Reading a minibinder interface on lumazine synthase

The target is 6,7-dimethyl-8-ribityllumazine synthase from a Marinimicrobia bacterium: MIDISKIRLSIVVSEFNNMITDSLKDSAIGYFIDNGGDRSKVNIHSVPGAFEIPGVVSKLIKNNKADIVVALGCIIKGETPHFDYIATETSRALMRMIVDSDIPIGFGVLTTNDMQQAIDRSKSDDTNKGREAMHAAFELYKTYKGISI

The starting binder has 66 residues: HMIRLEGLSLAELRALFERAVRDGDPAMQNRIVFENHYLAEERGDADARILFDEFSREYARVNPYQ

The predicted pose of the binder on its target:
């Protein structure tokens, strides 16, 4: 039997685009608590930008610091190739960890064409992408527990 | 301490945005973008919409390593 109140959640959230990423974080935490999670079991790791997210996620996994990890960030397209590079490399690193890890990793790093799209994806309602990432990770936790022998 | 953005004119918001860019303060830049979004959406201020679009593009331009 899964005791949800004992689940350790770590959130890795980038500070850049903080009005967006704070909303993603708040909605992710809200979903976790609303579904039986314990706020005292939530640890938040803030990093400067999306490029720093995978390294912190890797250290959390390697050091057994969490039962669920949720990665939250926001990358908005500019006129330079930096957007494509950061978005691709961040997502590639996180996907590798998702595949290789026994710990569920929620993917809530927004990659949008403009600020309005990021705002639309971070509203304080059921469509919030931070909430959706937390929901997916939470369901994966239950799925992974059903597979483990 | 944090500057209150409520009640500032669009000219004052522009001046603060330009200062936040000079000072390398992305958090303040982001707050000012959102204040113009609020004024555009909740107050119907068409000039705030123009500034929101302008400041959003500049914010992304001056902070390329998001």
């Amino acid at each position: 039997m899964i005791d949800i109140s004992k689940i350790r959640l770590s959130i890795v959230v980038s500070e850049f685009n903080n009005m967006i990423t704070d909303s993603l974080k708040d909605s992710a935490i809200g979903y976790f608590i609303d579904n039986g999670g314990d706020r005292s079991k939530v640890n938040i790791h803030s990093v400067p930008g999306a490029f720093e997210i995978p390294g912190v996620v890797s250290k959390l996994i390697k050091n057994n610091k969490a039962d669920i990890v949720v990665a939250l960030g926001c990358i908005i397209k500019g006129e330079t190739p930096h957007f494509d590079y950061i978005a691709t490399e961040t997502s590639r690193a996180l996907m590798r960890m998702i595949v290789d890890s026994d710990i569920p990793i929620g993917f809530g790093v927004l990659t949008t064409n403009d600020m309005q799209q990021a705002i639309d994806r971070s509203k304080s309602d059921d469509t919030n992408k931070g909430r959706e990432a937390m929901h997916a990770a939470f369901e994966l936790y239950k799925t992974y527990k059903g597979i483990s022998i | 301490h944090m500057i209150r953005l409520e009640g500032l004119s669009l000219a004052e918001l522009r001046a603060l945005f330009e200062r936040a860019v000079r000072d390398g303060d992305p958090a303040m830049q982001n707050r000012i973008v959102f204040e113009n979004h609020y004024l555009a959406e909740e107050r119907g201020d068409a000039d705030a919409r123009i500034l929101f679009d302008e400041f959003s593009r500049e914010y992304a331009r001056v902070n390329p390593y998001q």

The target site includes a stretch from Phe16 to Ile20, a helical patch of Met115, Gln116 and Ile119, and a region around Ala50, Glu52, Ile75 and Ile76. The binder meets it with its second and third helices and its C-terminal tail. Nothing here is measured; every structure and effect is a prediction.

Each variant is compared with the template, the best design so far. Substitutions are always in the binder.

Should A27G+N63G+P64L be avoided? Ala27 grazes target Asn18, while Asn63 and Pro64 rest on target Phe16 and His82. Prediction: yes, binding drops. Gly63 hardly reaches Phe16, Leu64 has no stable partner, and binder His37 loses its hydrogen bond to target Gln116. Adding glycine and removing proline may loosen the tail.

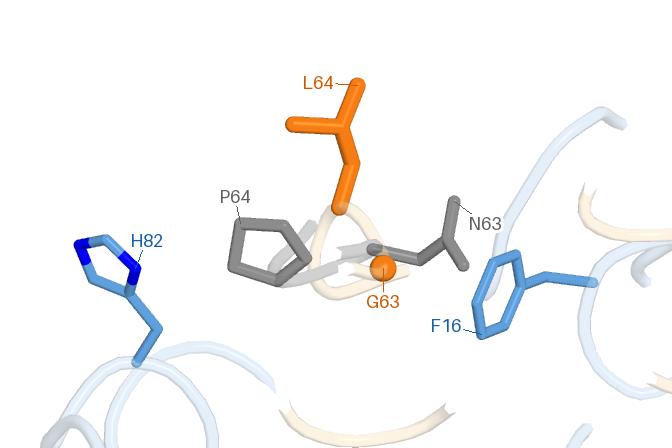
P64L and N63G near target Phe16 and His82, with old side chains gray, new ones orange and target residues blue. Only one of the repeated predictions is pictured each time, with dashes for its possible hydrogen bonds; the text goes by what most predictions agree on, which may be fewer bonds.

Tighter or looser binding after R49Y+Y59L? Arg49 hydrogen-bonds to target Gln116; Tyr59 lies against target Phe16, Asn17 and Met115 and hydrogen-bonds to Asn17. Prediction: looser. No reliable bound arrangement emerges, perhaps because polar anchors on both sides of the site change together.

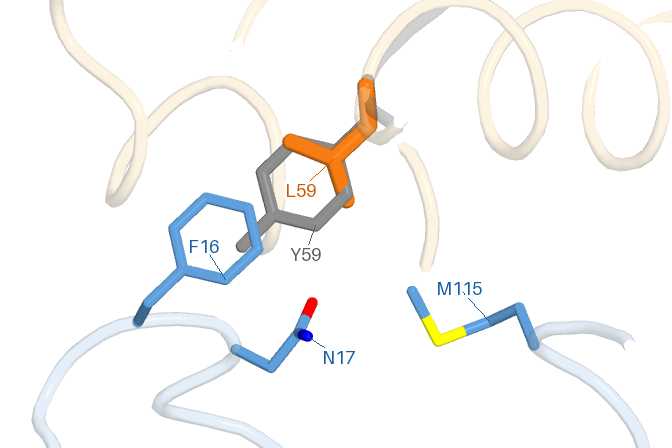
Y59L with target Phe16, Asn17 and Met115.

Would ordering R31F+F52M give a better binder? Arg31 brushes target Met19, and Phe52 covers target Met115 and Ile119. Prediction: no, a worse one. Phe31 settles against Met19, but Met52 makes no lasting contact and the binder shifts. A flexible chain may replace the broad ring poorly.

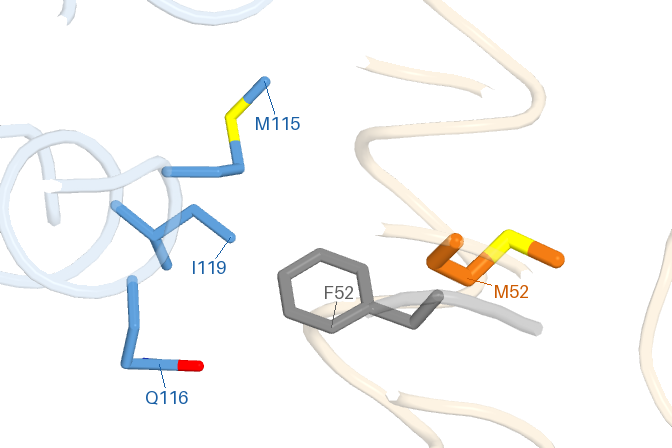
F52M with target Met115, Gln116 and Ile119.

How does F34I+E35R affect the thermodynamic favourability of binding? Phe34 touches target Met19, Ile20 and Ile119; Glu35 has no steady partner. Prediction: it goes up, and this becomes the template. Ile34 keeps Met19 and Ile119 but releases Ile20, and Arg35 stays free. The smaller side chain may fit more comfortably, though the contacts show no clear cause.

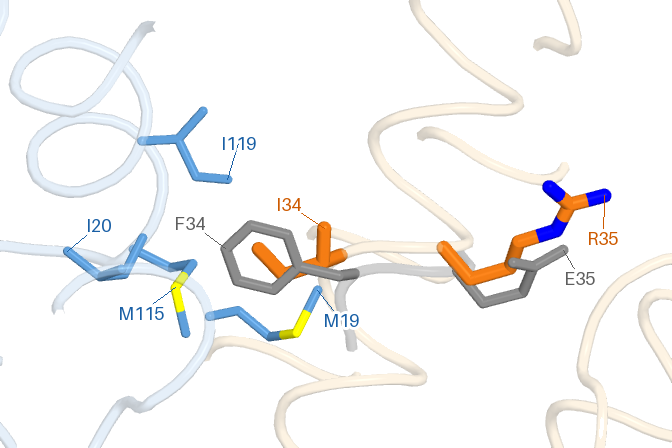
F34I and E35R with target Met19, Ile20, Met115 and Ile119.

Should Y59R+Q66T be avoided? Tyr59 bridges target Phe16, Asn17 and Met115. Gln66 touches target Phe16 and Ile75 and hydrogen-bonds to Asn17 and the backbones of Ala50 and Ile76. Prediction: yes, binding drops sharply. The model cannot place the binder confidently. Arginine lacks tyrosine's ring, and threonine probably lacks glutamine's reach.

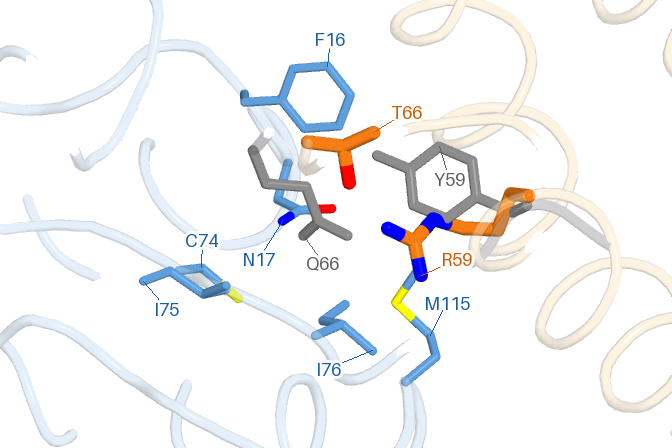
Q66T and Y59R laid onto the template's pose, with target Phe16, Asn17, Ile75, Ile76 and Met115.

Tighter or looser after R31K+V33A+Q66E? Arg31 now leans on target Met19, Val33 touches target Met115, and Gln66 holds its hydrogen-bond network. Prediction: much looser. The binding mode is uncertain. Alanine offers less nonpolar surface, and glutamate swaps a hydrogen-bond donor for a negative charge, possibly unwelcome near target Glu52.

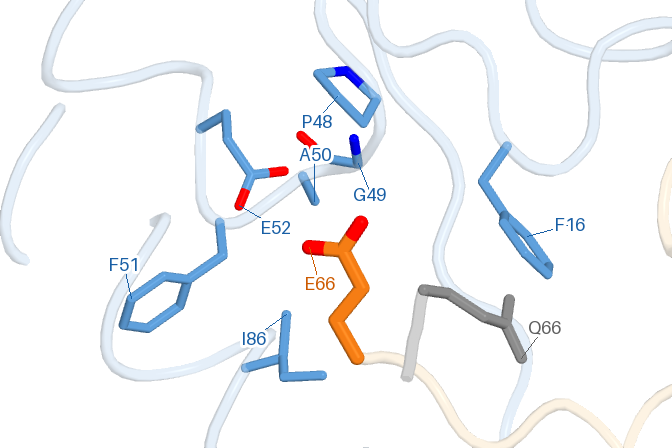
Q66E laid onto the template's pose, with target Phe16, Ala50 and Glu52.

Would S56G+Y65N+Q66G be an upgrade to order? Ser56 skims target Met115, Tyr65 touches and hydrogen-bonds to target His82, and Gln66 links target Asn17, Ala50 and Ile76. Prediction: no, a far worse binder. No convincing complex forms in the model. The tail loses much of its side-chain surface, and Gly56 may weaken the third helix.

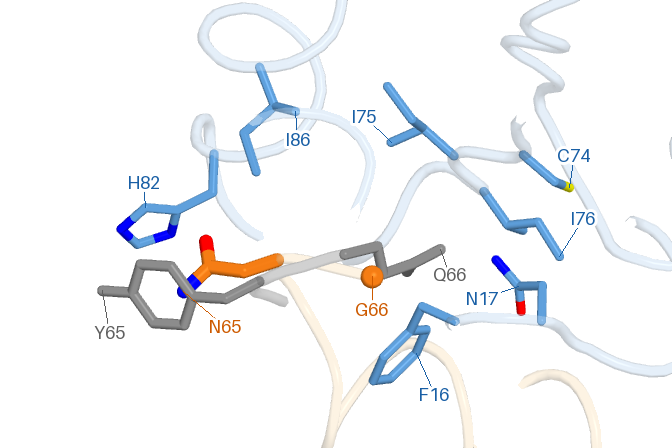
Q66G and Y65N laid onto the template's pose, with target Phe16, Asn17, Ile76 and His82.

What does I34F+N63F do to the favourability of binding? Ile34 sits on target Met19 and Ile119, and Asn63 on target Phe16. Prediction: it falls steeply. Phe34 regains Ile20 and Phe63 still touches Phe16, while binder Tyr65 leaves target His82 for Glu52. The result fits a preference for isoleucine at 34, but the new ring at 63 could be responsible.

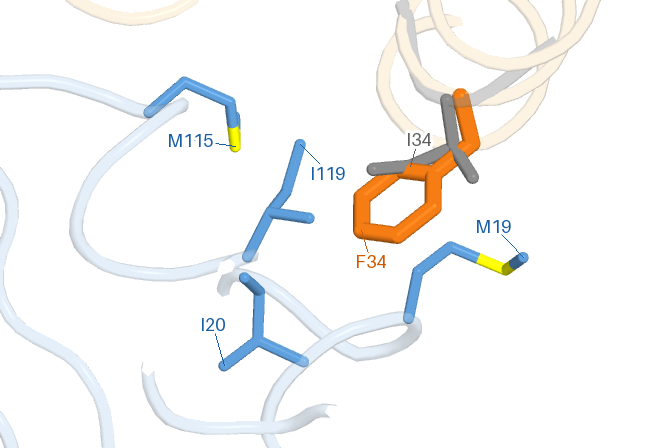
I34F with target Met19, Ile20, Met115 and Ile119.

Is N30D+R49H+Q66N one to avoid? Asn30 hydrogen-bonds to the backbone of target Asn18 and Met19, Arg49 to target Gln116, and Gln66 to target Asn17, Ala50 and Ile76. Prediction: yes, binding is far weaker. Its placement is unresolved. Aspartate's side chain cannot donate hydrogen bonds, and the other replacements may be too short.

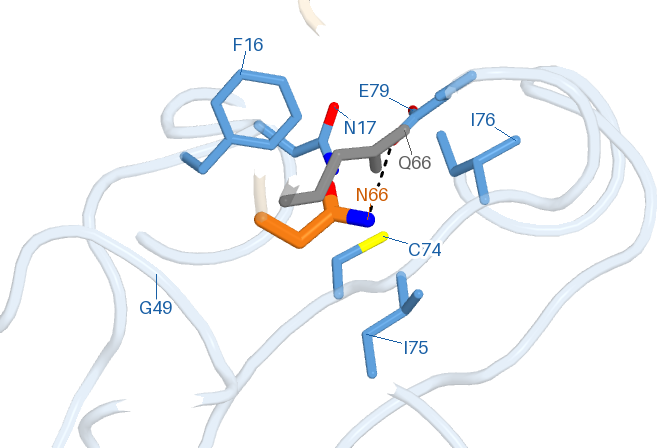
Q66N with target Phe16, Asn17, Ile75 and Ile76.

Tighter or looser with I34M+S56D+Y65V? Ile34 contacts target Met19 and Ile119, Ser56 lies just beside target Met115, and Tyr65 engages target His82. Prediction: considerably looser. No trustworthy pose is found. A charge beside nonpolar Met115 is one plausible cost.

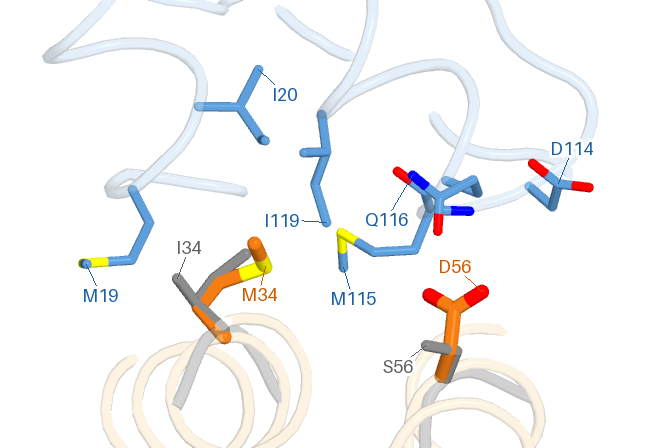
I34M and S56D laid onto the template's pose, with target Met19, Asp114, Met115 and Ile119.

Would ordering N30L+Y65R improve on the template? Asn30 touches target Asn17 and Met19 and makes backbone-directed hydrogen bonds; Tyr65 holds target His82. Prediction: yes, a better binder, and both substitutions carry forward. Leu30 gives up those bonds but adds target Met115, against which binder Ser56 also settles. Arg65 only grazes target Phe16 and Ile86. Nonpolar packing between the methionines may outweigh the lost bonds.

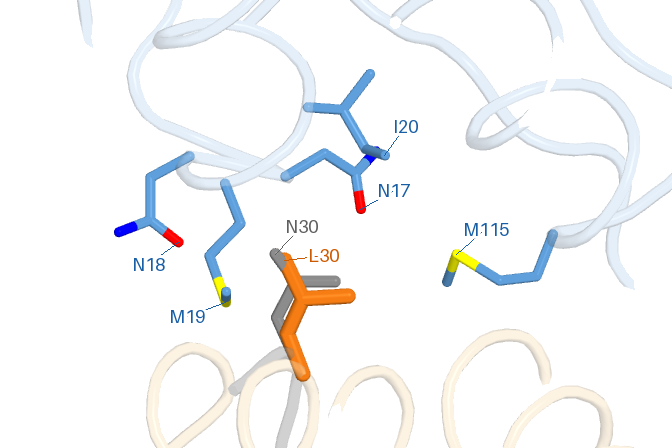
N30L with target Asn17, Asn18, Met19 and Met115.

How does binding favourability respond to P26F+L30F+R31Q? Pro26 rests on target Phe16, Leu30 spans target Asn17, Met19 and Met115, and Arg31 touches Met19. Prediction: it goes far down. Those contacts persist, and Phe30 even adds target Ile20, so contacts alone do not explain the loss. The rings may be too bulky.

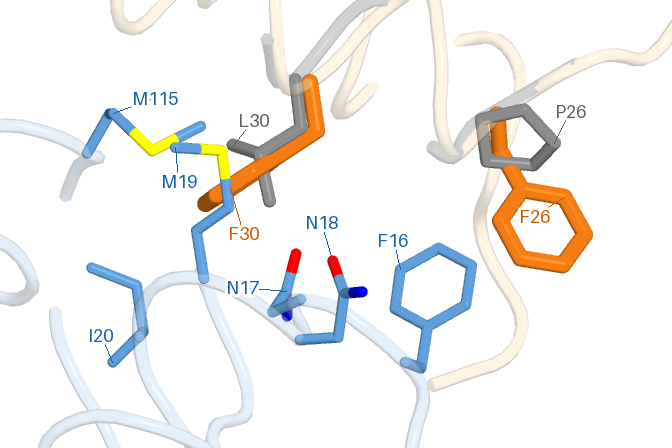
L30F and P26F with target Phe16, Asn17, Met19, Ile20 and Met115.

Should P26V+L30S+Q66F be avoided? Pro26 meets target Phe16, Leu30 lies between target Met19 and Met115, and Gln66 bonds to target Asn17, Ala50 and Ile76. Prediction: yes, binding suffers badly. The model finds no dependable fit. Serine probably leaves the methionines poorly covered, and phenylalanine has no amide for hydrogen bonding.

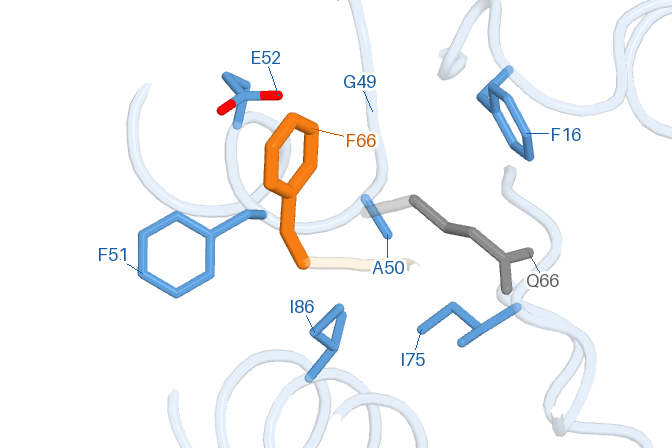
Q66F laid onto the template's pose, with target Phe16, Ala50, Glu52 and Ile75.

Tighter or looser after Y59R+P64R? Tyr59 touches target Phe16 and Met115 and bonds to Asn17; Pro64 only brushes target Thr80, His82 and Ile86. Prediction: much looser. The pose is again in doubt. Arg59 now fails even with Gln66 intact, suggesting that the tyrosine matters, although losing proline may contribute.

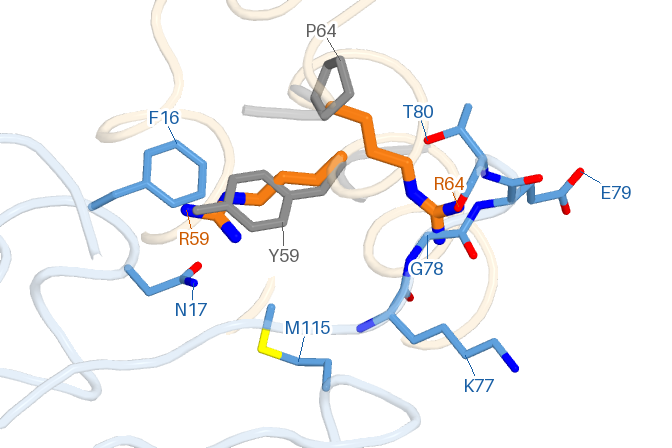
Y59R and P64R laid onto the template's pose, with target Phe16, Asn17, Glu79, Thr80 and Met115.

Is A27L+V33L+F52V worth ordering? Ala27 is at the edge of target Asn18, Val33 touches target Met115, and Phe52 covers Met115, Gln116 and Ile119. Prediction: no, it is a much worse binder. No clear docking emerges. As with methionine earlier, valine at 52 may cover too little of the helical patch.

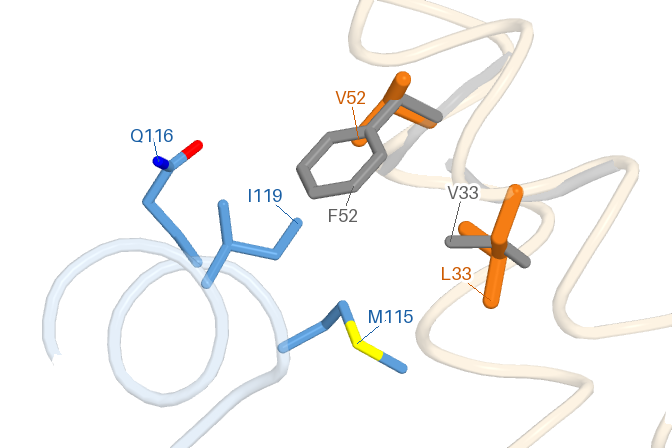
F52V and V33L laid onto the template's pose, with target Met115, Gln116 and Ile119.

How is binding favourability affected by L30I+Y59F? Leu30 contacts target Asn17, Met19 and Met115, and Tyr59 hydrogen-bonds to Asn17. Prediction: it drops greatly. Ile30 loses Met19, and Phe59 keeps the ring packing without the hydrogen bond. Either leucine's shape or tyrosine's hydroxyl could be decisive.

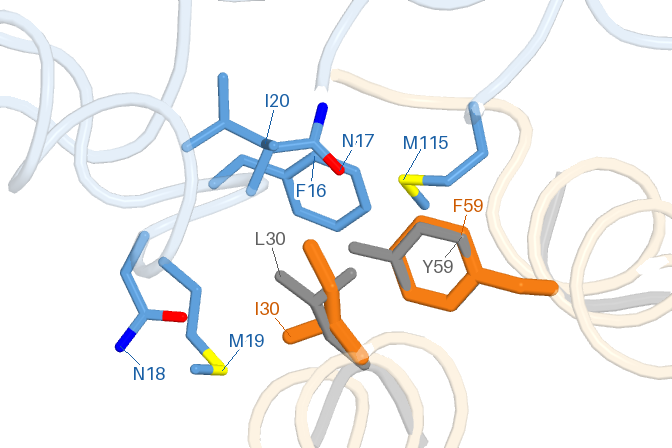
L30I and Y59F with target Phe16, Asn17, Met19 and Met115.

Should M28E+V33I+N36L be avoided? Val33 touches target Met115, while Met28 and Asn36 have no regular partner. Prediction: no, it boosts binding and becomes the template. Ile33 stays on Met115, and Glu28 and Leu36 remain uninvolved. The contacts leave the gain unexplained; snugger packing or a steadier helix is possible.

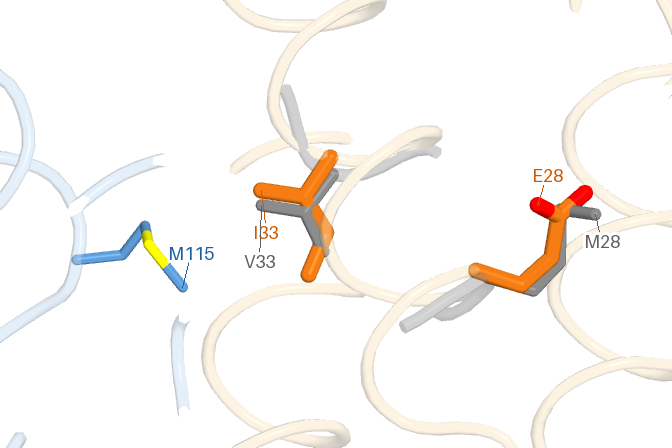
V33I and M28E with target Met115.

Tighter or looser after P26L+F52E+R65K? Pro26 touches target Phe16, Phe52 covers the target's helical patch, and Arg65 now forms a salt bridge with target Glu52. Prediction: far looser. The binder has no well-supported position. Lysine keeps the positive charge, so glutamate facing nonpolar Met115 and Ile119 is a likelier culprit.

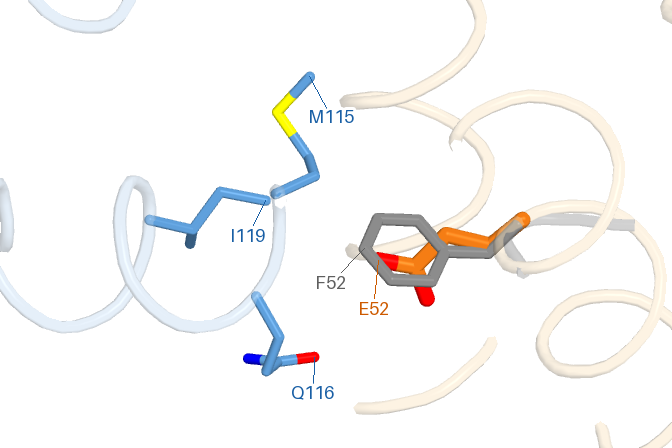
F52E laid onto the template's pose, with target Met115, Gln116 and Ile119.

The best design carries M28E+N30L+V33I+F34I+E35R+N36L+Y65R. It has a confidently modelled interface and is predicted to bind far better than the start: HMIRLEGLSLAELRALFERAVRDGDPAEQLRIIIRLHYLAEERGDADARILFDEFSREYARVNPRQ

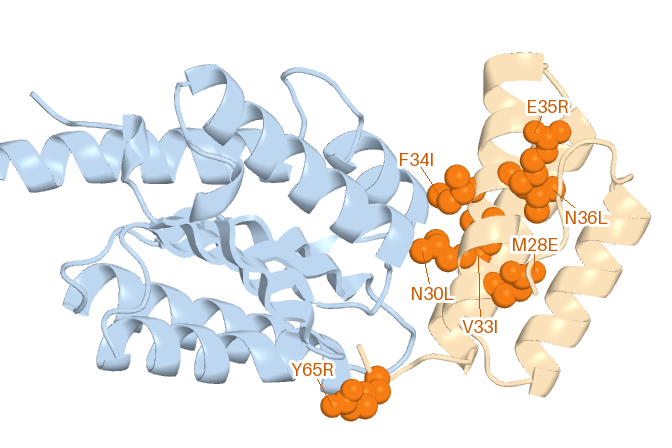
The final complex, with the target pale blue, the binder pale orange and side chains that differ from the start as orange spheres.

The predictions favour medium-sized aliphatic side chains on the binder's second helix: Leu30, Ile33 and Ile34 against target Met19, Met115 and Ile119. They favour rings on the third, with Phe52 over the helical patch and Tyr59 touching target Phe16 while bonding to Asn17. Binder His37 and Arg49 supply hydrogen bonds to target Gln116, and Pro26 and Asn63 flank target Phe16. In the tail, Arg65 pairs with target Glu52, and Gln66 ties into target Asn17, Ala50 and Ile76.

The predictions disfavour replacing binder Phe52, Tyr59 or Gln66, putting bulky rings at 30 or 34, and placing acidic groups against the nonpolar patch. Because substitutions always come in groups, each of these preferences is an inference.